# Mutating a minibinder against oligoribonuclease NrnB

Target sequence: MNQQMNVQVYGGSIARMEGQVFASLYVGQHVENEAEQNAKGIEIMKVSCDEKVYEDMNASKYPFDAVISVRLKKAGGGKMGQHCVGIQVARPARETSKAS

Starting binder sequence: MTLFQRFKIANAEMVKREGRLLSYDEREALMRDTGREMVAEKVEEKGLEGEEAEREFLFLDSMFPPYFQDKMVEFEEEQENQ

Structure prediction before any mutation:
Amino acid sequence: MNQQMNVQVYGGSIARMEGQVFASLYVGQHVENEAEQNAKGIEIMKVSCDEKVYEDMNASKYPFDAVISVRLKKAGGGKMGQHCVGIQVARPARETSKAS
Amino acid sequence: MTLFQRFKIANAEMVKREGRLLSYDEREALMRDTGREMVAEKVEEKGLEGEEAEREFLFLDSMFPPYFQDKMVEFEEEQENQ
Repeated sequence: MNQQMNVQVYGGSIARMEGQVFASLYVGQHVENEAEQNAKGIEIMKVSCDEKVYEDMNASKYPFDAVISVRLKKAGGGKMGQHCVGIQVARPARETSKAS
Repeated sequence: MTLFQRFKIANAEMVKREGRLLSYDEREALMRDTGREMVAEKVEEKGLEGEEAEREFLFLDSMFPPYFQDKMVEFEEEQENQ
């Protein structure tokens, strides 16, 4: 039940605590319809992620555009949180320079 | 002792004192406060001051949400198996 999200990735964090790894992404999405959503600019989210997702981030510049794969994960109390299991970074210009 | 282990002790004590179970939000606040106590102990032991001490608290705050969610799933499973 993964969902794809187009986001700007501002960064990430990773920590080992008590023998476990806790990683997160900091992402934003432009508000698509400011009037309908009563919002302006960029909606910011902190999304937990797999260690591999954090390690696969290899951008030369932040923020960068990406598509992230998100699944629902139990958060306790009958609640569900989002958890990022994959990231597809927009290709850097140097790879596209050979596409001609 | 892990943060989760300290939380479980504090939670049991508070449940006994209050005569009721704690809500999800109350457990979150308790675990966060417990974590801040542990950071304070580390800061004192290592003699951290100013920005170094502040960074330890900020580190806890940044990692706390996924930690709490993970441990609360575990905690609830433990309660169901009693």

The target is oligoribonuclease NrnB/cAMP/cGMP phosphodiesterase, a DHH superfamily protein from Cellvibrionaceae. The 82-residue binder lays helix 3 across a site made mostly of strands, including target Ala15, Met17 and Phe22 and the stretch from target Lys74 to Gly77. Its N-terminus and helix 2 add further contacts.

All structures and binding outcomes here are computed, and none is measured. Each round mutates the template, meaning the best design so far. Residues belong to the binder unless marked as the target's.

## Round 1: L3F+F4Q

In helix 1, Leu3 rests against target Met17 and hydrogen-bonds through its backbone to target Glu18, which Phe4 only grazes. After L3F+F4Q, the binder is predicted to lose affinity, so the template stays.

Phe3 keeps the backbone bond but leaves target Met17, and Gln4 makes no lasting contact. Contacts also shift along helix 3, suggesting that the pair changes how the binder sits.

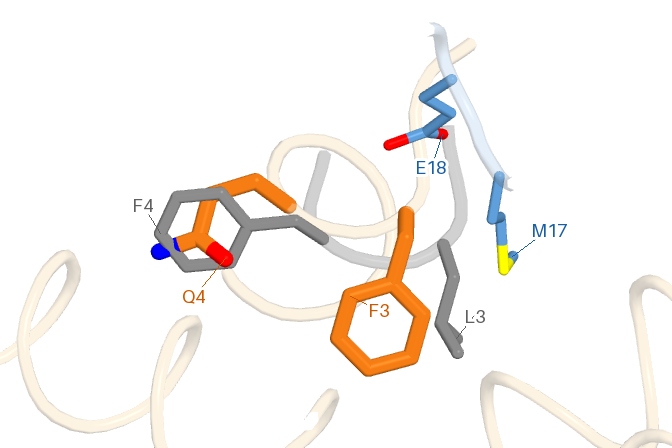
L3F+F4Q beside target Met17 and Glu18, with old side chains in gray, new ones in orange and target residues in blue. Throughout, dashed lines are the polar contacts of just the one model drawn; only those that persist from model to model count as bonds in the text.

## Round 2: L60F

Leu60, in helix 3, has no stable contact with the target. Benchmarked against the template, L60F ranks about equally for predicted binding and is not kept. Phe60 does not engage the target either, which probably explains the tie.

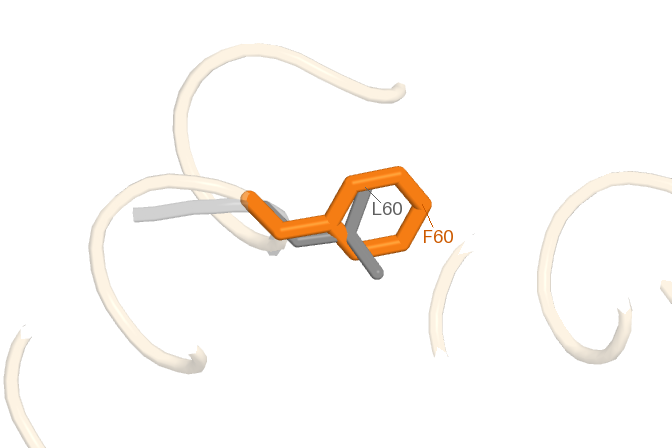
L60F, with no target residue near enough to draw.

## Round 3: D70L

Asp70, in helix 3, hydrogen-bonds to target Gln20 and touches target Phe22. D70L is expected to make binding neither tighter nor looser, so Asp70 stays. Leu70 still meets the ring but cannot form the bond. Either that bond is worth little or nonpolar packing offsets its loss.

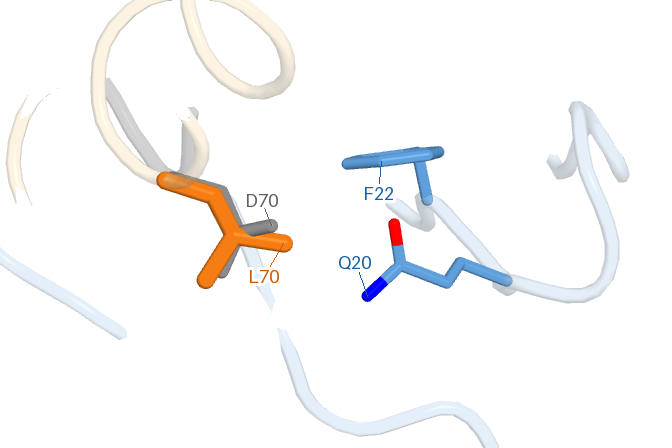
D70L with target Gln20 and Phe22.

## Round 4: Y67F

Tyr67, in helix 3, lies against target Met17, Glu18 and Phe22 and hydrogen-bonds to the glutamate. After Y67F, modelled affinity is about level with the template, which is retained. Phe67 preserves the packing without the bond, so the hydroxyl appears dispensable.

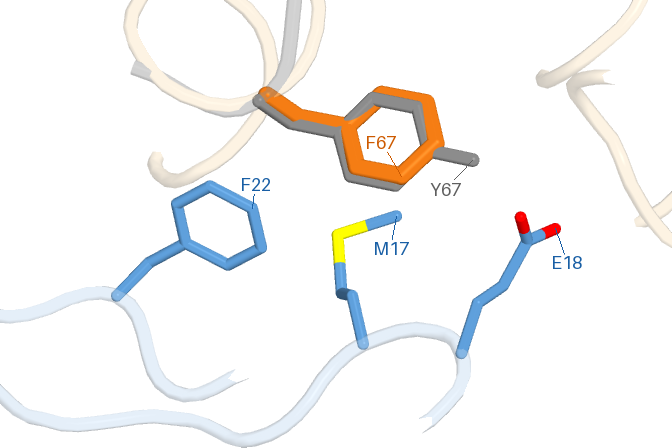
Y67F with target Met17, Glu18 and Phe22.

## Round 5: P66Q

Pro66, within helix 3, touches target Phe22. Benchmarked against the template, P66Q ranks higher for predicted binding and is carried forward.

Gln66 keeps that contact, reaches target Ser48 and hydrogen-bonds to target Ser24. Nearby, Asp70 trades target Gln20 and Phe22 for a salt bridge with target Lys73. The long amide side chain plausibly suits the serines beside the ring, and removing proline may also steady the helix.

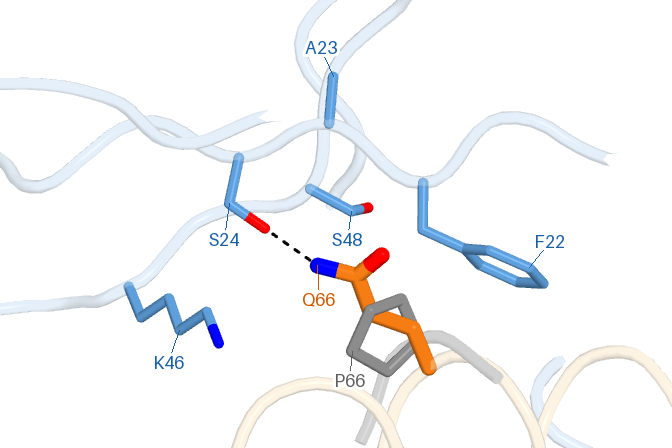
P66Q with target Phe22, Ala23, Ser24, Lys46 and Ser48.

## Round 6: M63Y

In the current template, Met63 of helix 3 contacts target Ala15 and Phe22. M63Y is predicted to make a tighter binder and joins the template. Tyr63 spans target Ala15, Met17 and Phe22. Its broad, rigid ring may cover this nonpolar patch better than a flexible chain does.

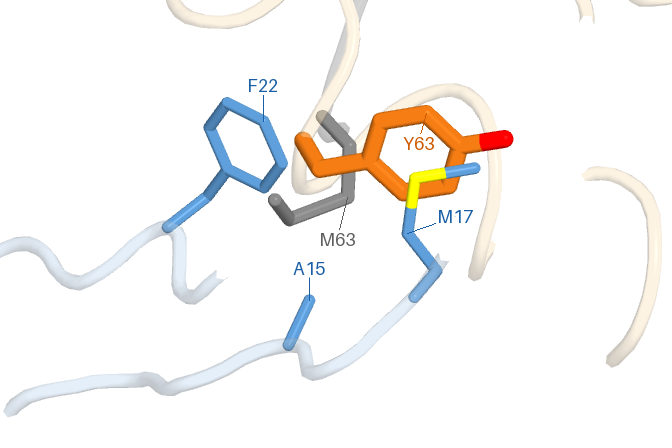
M63Y with target Ala15, Met17 and Phe22.

## Round 7: V73K

Val73, in helix 3, nestles against target Lys74 and Ala75. After V73K, the binder shows a large predicted loss in affinity, and the mutation is dropped.

The variant cannot be placed reliably on the target, so its contacts are unknown. A long, positive side chain may fit poorly here, especially beside target Lys74.

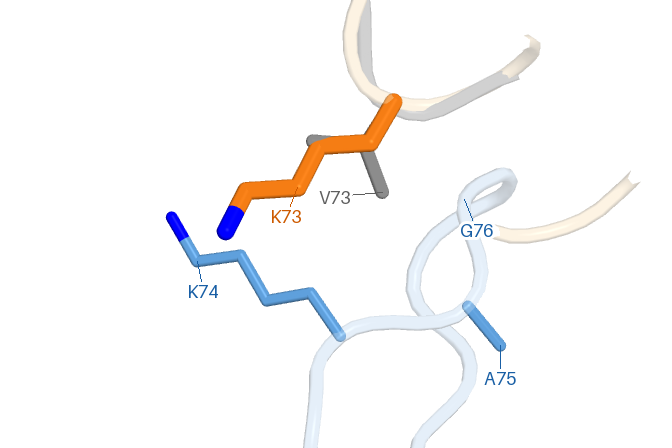
V73K laid onto the earlier design's pose, with target Lys74, Ala75 and Gly76.

## Round 8: S62I+E76Y

On helix 3, the Ser62 backbone hydrogen-bonds to target Lys46, while Glu76 lies on target Gly76 and bonds to the backbone of target Gly77. Benchmarked against the template, S62I+E76Y ranks far lower for computed binding and is discarded.

No dependable bound structure emerges. Losing the glutamate's hold on the target loop is a possible cause, but this round cannot separate the mutations.

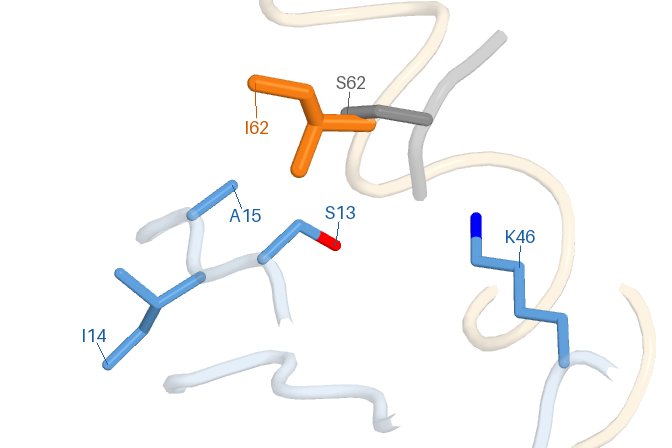
S62I with target Ser13, Ile14, Ala15 and Lys46.

## Round 9: V73G

V73G removes the side chain that meets target Lys74 and Ala75. It is predicted to make a much looser binder, so Val73 remains.

Gly73 only brushes target Lys74, Ala75 and Gly76, and Tyr63 loses target Phe22. Glycine probably leaves a gap and may loosen the helix, with effects farther along the interface.

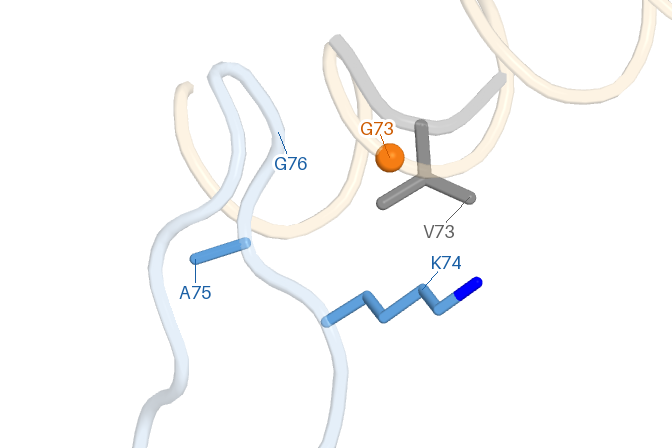
V73G with target Lys74, Ala75 and Gly76.

## Round 10: R20K+Q69D

Arg20 sits in a loop without persistent target contact, and Gln69 of helix 3 touches target Ala75. After R20K+Q69D, predicted affinity falls, and the template is unchanged.

Lys20 stays unengaged and Asp69 still touches target Ala75, so the contacts do not explain the loss. Aspartate's low helix propensity might contribute.

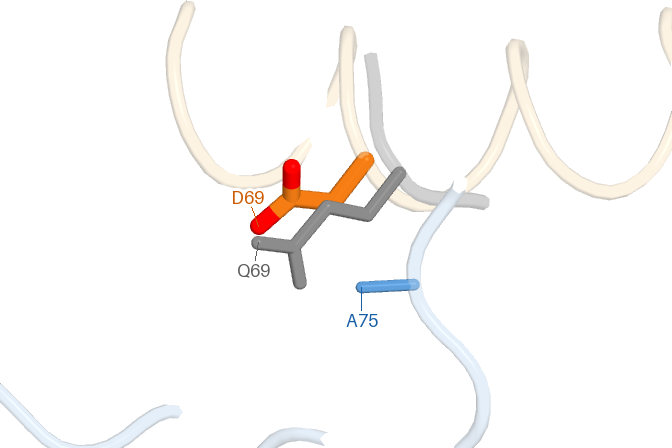
Q69D with target Ala75.

## Round 11: F59Y+S62L

In helix 3, Phe59 leans on target Ala15, and Ser62 makes its backbone bond to target Lys46. Benchmarked against the template, F59Y+S62L ranks higher for predicted binding, and both mutations are kept.

Tyr59 retains the packing and adds a hydrogen bond to the backbone of target Arg16, while Leu62 preserves the bond to target Lys46. Pairing a hydroxyl with an available backbone group could explain the gain, though neither mutation is tested alone.

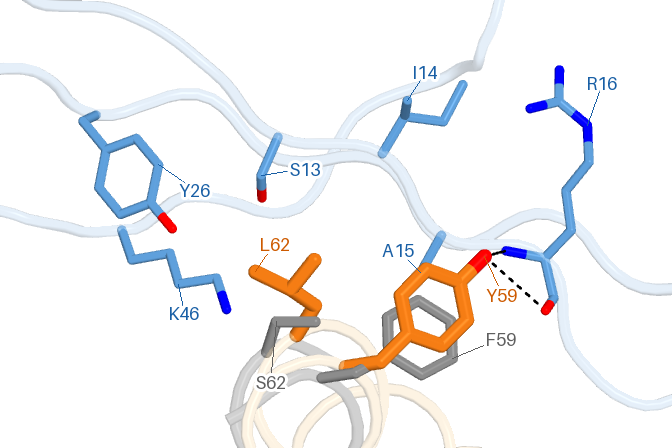
F59Y+S62L with target Ser13, Ile14, Ala15, Arg16, Tyr26 and Lys46.

## Round 12: V73R

V73R puts arginine where valine contacts target Lys74 and Ala75. It is expected to make the binder far looser and is not adopted.

Arg73 touches target Lys74 but loses target Ala75. Together with the lysine and glycine results, this suggests that the position needs a compact, nonpolar side chain.

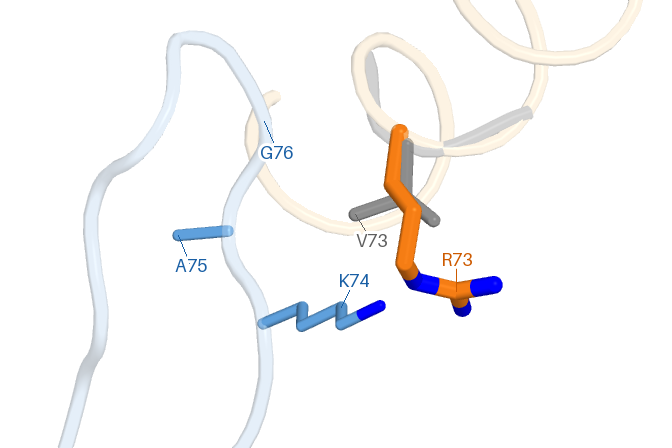
V73R with target Lys74, Ala75 and Gly76.

## Round 13: Y63L+Q66H

Tyr63 covers target Ala15, Met17 and Phe22. Gln66 touches target Phe22 and Ser48 and, in this template, hydrogen-bonds to target Ser24 and the target Ala23 backbone. After Y63L+Q66H, the binder shows a modelled loss in affinity, so the template stands.

Both positions keep their packing partners, and Leu62 gains target Ser13. His66, however, exchanges the glutamine's bonds for one to target Lys73. That exchange, the smaller surface of Leu63, or both may be responsible.

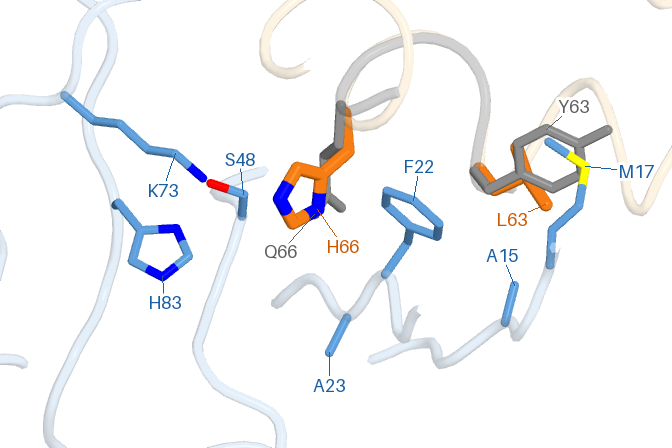
Y63L+Q66H with target Ala15, Met17, Phe22, Ala23, Ser48 and Lys73.

## Round 14: L62V

Leu62 engages target Lys46 through its backbone. Benchmarked against the template, L62V ranks about equally for predicted binding and is set aside. Val62 gives up the hydrogen bond and settles against target Ile14 and Ala15, apparently an even trade.

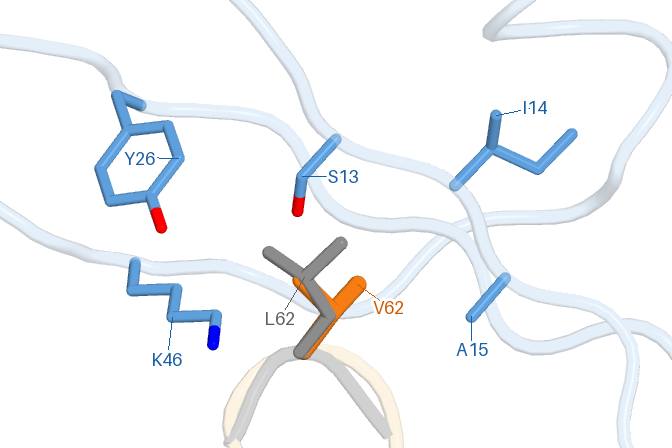
L62V with target Ser13, Ile14, Ala15, Tyr26 and Lys46.

## Round 15: Y63I

Y63I replaces the ring lying over target Ala15, Met17 and Phe22. It is predicted to make a looser binder, so Tyr63 stays.

Ile63 reaches the same residues, so the contacts alone do not explain the drop. The methionine, leucine and isoleucine results are all consistent with a preference for a flat aromatic surface here.

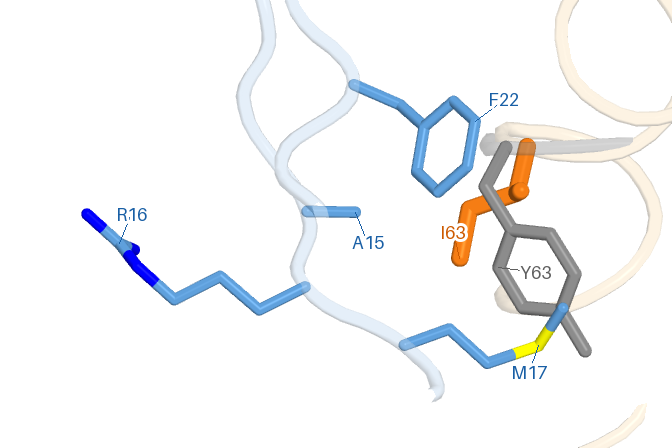
Y63I with target Ala15, Arg16, Met17 and Phe22.

## Round 16: T2N

Thr2, in the N-terminal loop, touches target Glu18. After T2N, computed affinity roughly matches the template, which keeps threonine. Asn2 makes the same contact, suggesting that either small polar residue serves.

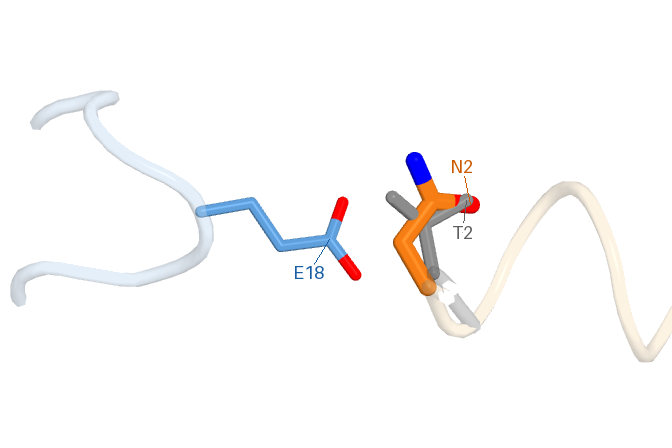
T2N with target Glu18.

## Round 17: L62I

L62I moves the side-chain branch of Leu62, whose backbone bonds to target Lys46. Benchmarked against the template, the variant ranks about the same for predicted binding and is not kept.

Ile62 loses the bond but lies along target Ser13, Ile14 and Ala15, which may compensate. This tolerance points toward E76Y as the problem in round 8, although the template has since changed.

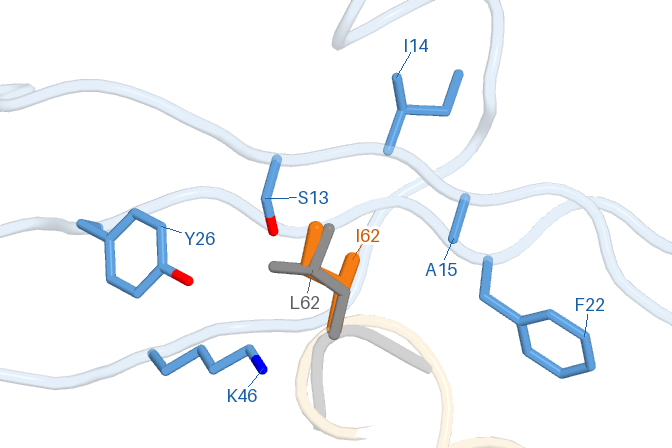
L62I with target Ser13, Ile14, Ala15, Phe22, Tyr26 and Lys46.

## Round 18: Q69Y+E76H

Gln69 meets target Ala75, while Glu76 contacts target Gly76 and bonds to the target Gly77 backbone. Q69Y+E76H is predicted to make a far looser binder and is dropped.

The modelled placement is too uncertain to read contacts from. Rings may crowd this stretch of the target, or the glutamate's bond may be missed, but neither mutation is isolated.

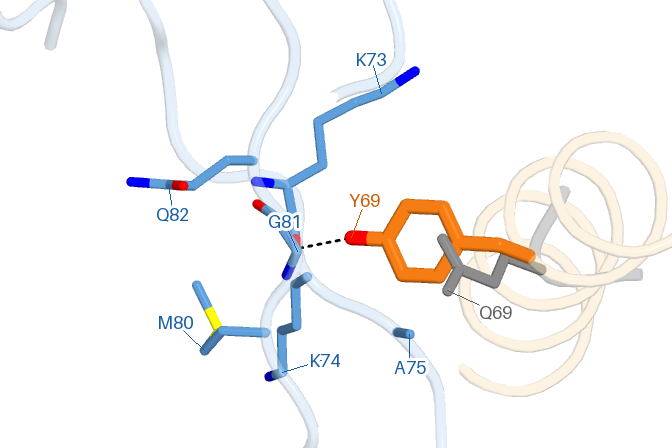
Q69Y with target Lys73, Lys74, Ala75, Met80, Gly81 and Gln82.

## Final design: F59Y+S62L+M63Y+P66Q

The best design is the template from round 11. It ranks far above the start for predicted binding, and its interface is modelled with confidence.

Final sequence: MTLFQRFKIANAEMVKREGRLLSYDEREALMRDTGREMVAEKVEEKGLEGEEAEREFLYLDLYFPQYFQDKMVEFEEEQENQ

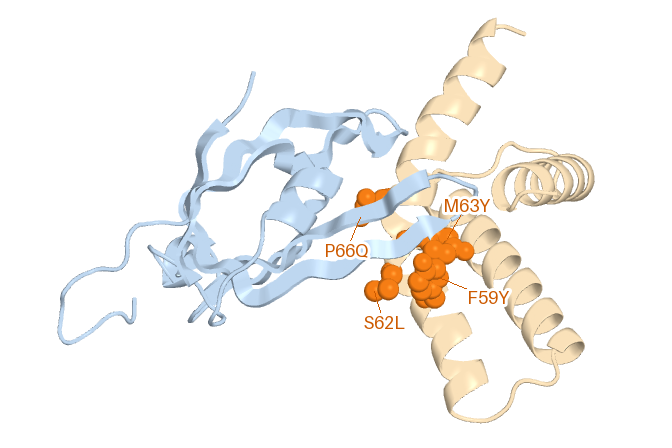
The whole final complex, with the target in pale blue, the binder in pale orange and the side chains of F59Y+S62L+M63Y+P66Q as orange spheres.

## What this target wants from a binder

The predictions favor a helix that covers target Ala15, Met17 and Phe22 with aromatic rings and forms hydrogen bonds around that patch. Tyrosine is preferred at binder position 63, while tyrosine or phenylalanine serves at 67. Gln66 supplies an amide near target Ala23 and Ser24. Tyr59, favored together with Leu62, reaches the backbone of target Arg16.

Along target Lys74 to Gly77, the predictions favor keeping the starting contacts. Compact, nonpolar Val73 is the clearest requirement. Gln69 and Glu76 also look worth preserving, though that evidence comes only from paired mutations. Tyr24 of helix 2 contacts this stretch too but is untested.

Binder position 62 accepts leucine, valine or isoleucine, and positions 2, 60 and 70 tolerate the substitutions tried. The predictions argue against glycine or long, positive side chains at 73 and aliphatic replacements for Tyr63. More tentatively, they disfavor rings at 76 and replacing Leu3 and Phe4 together.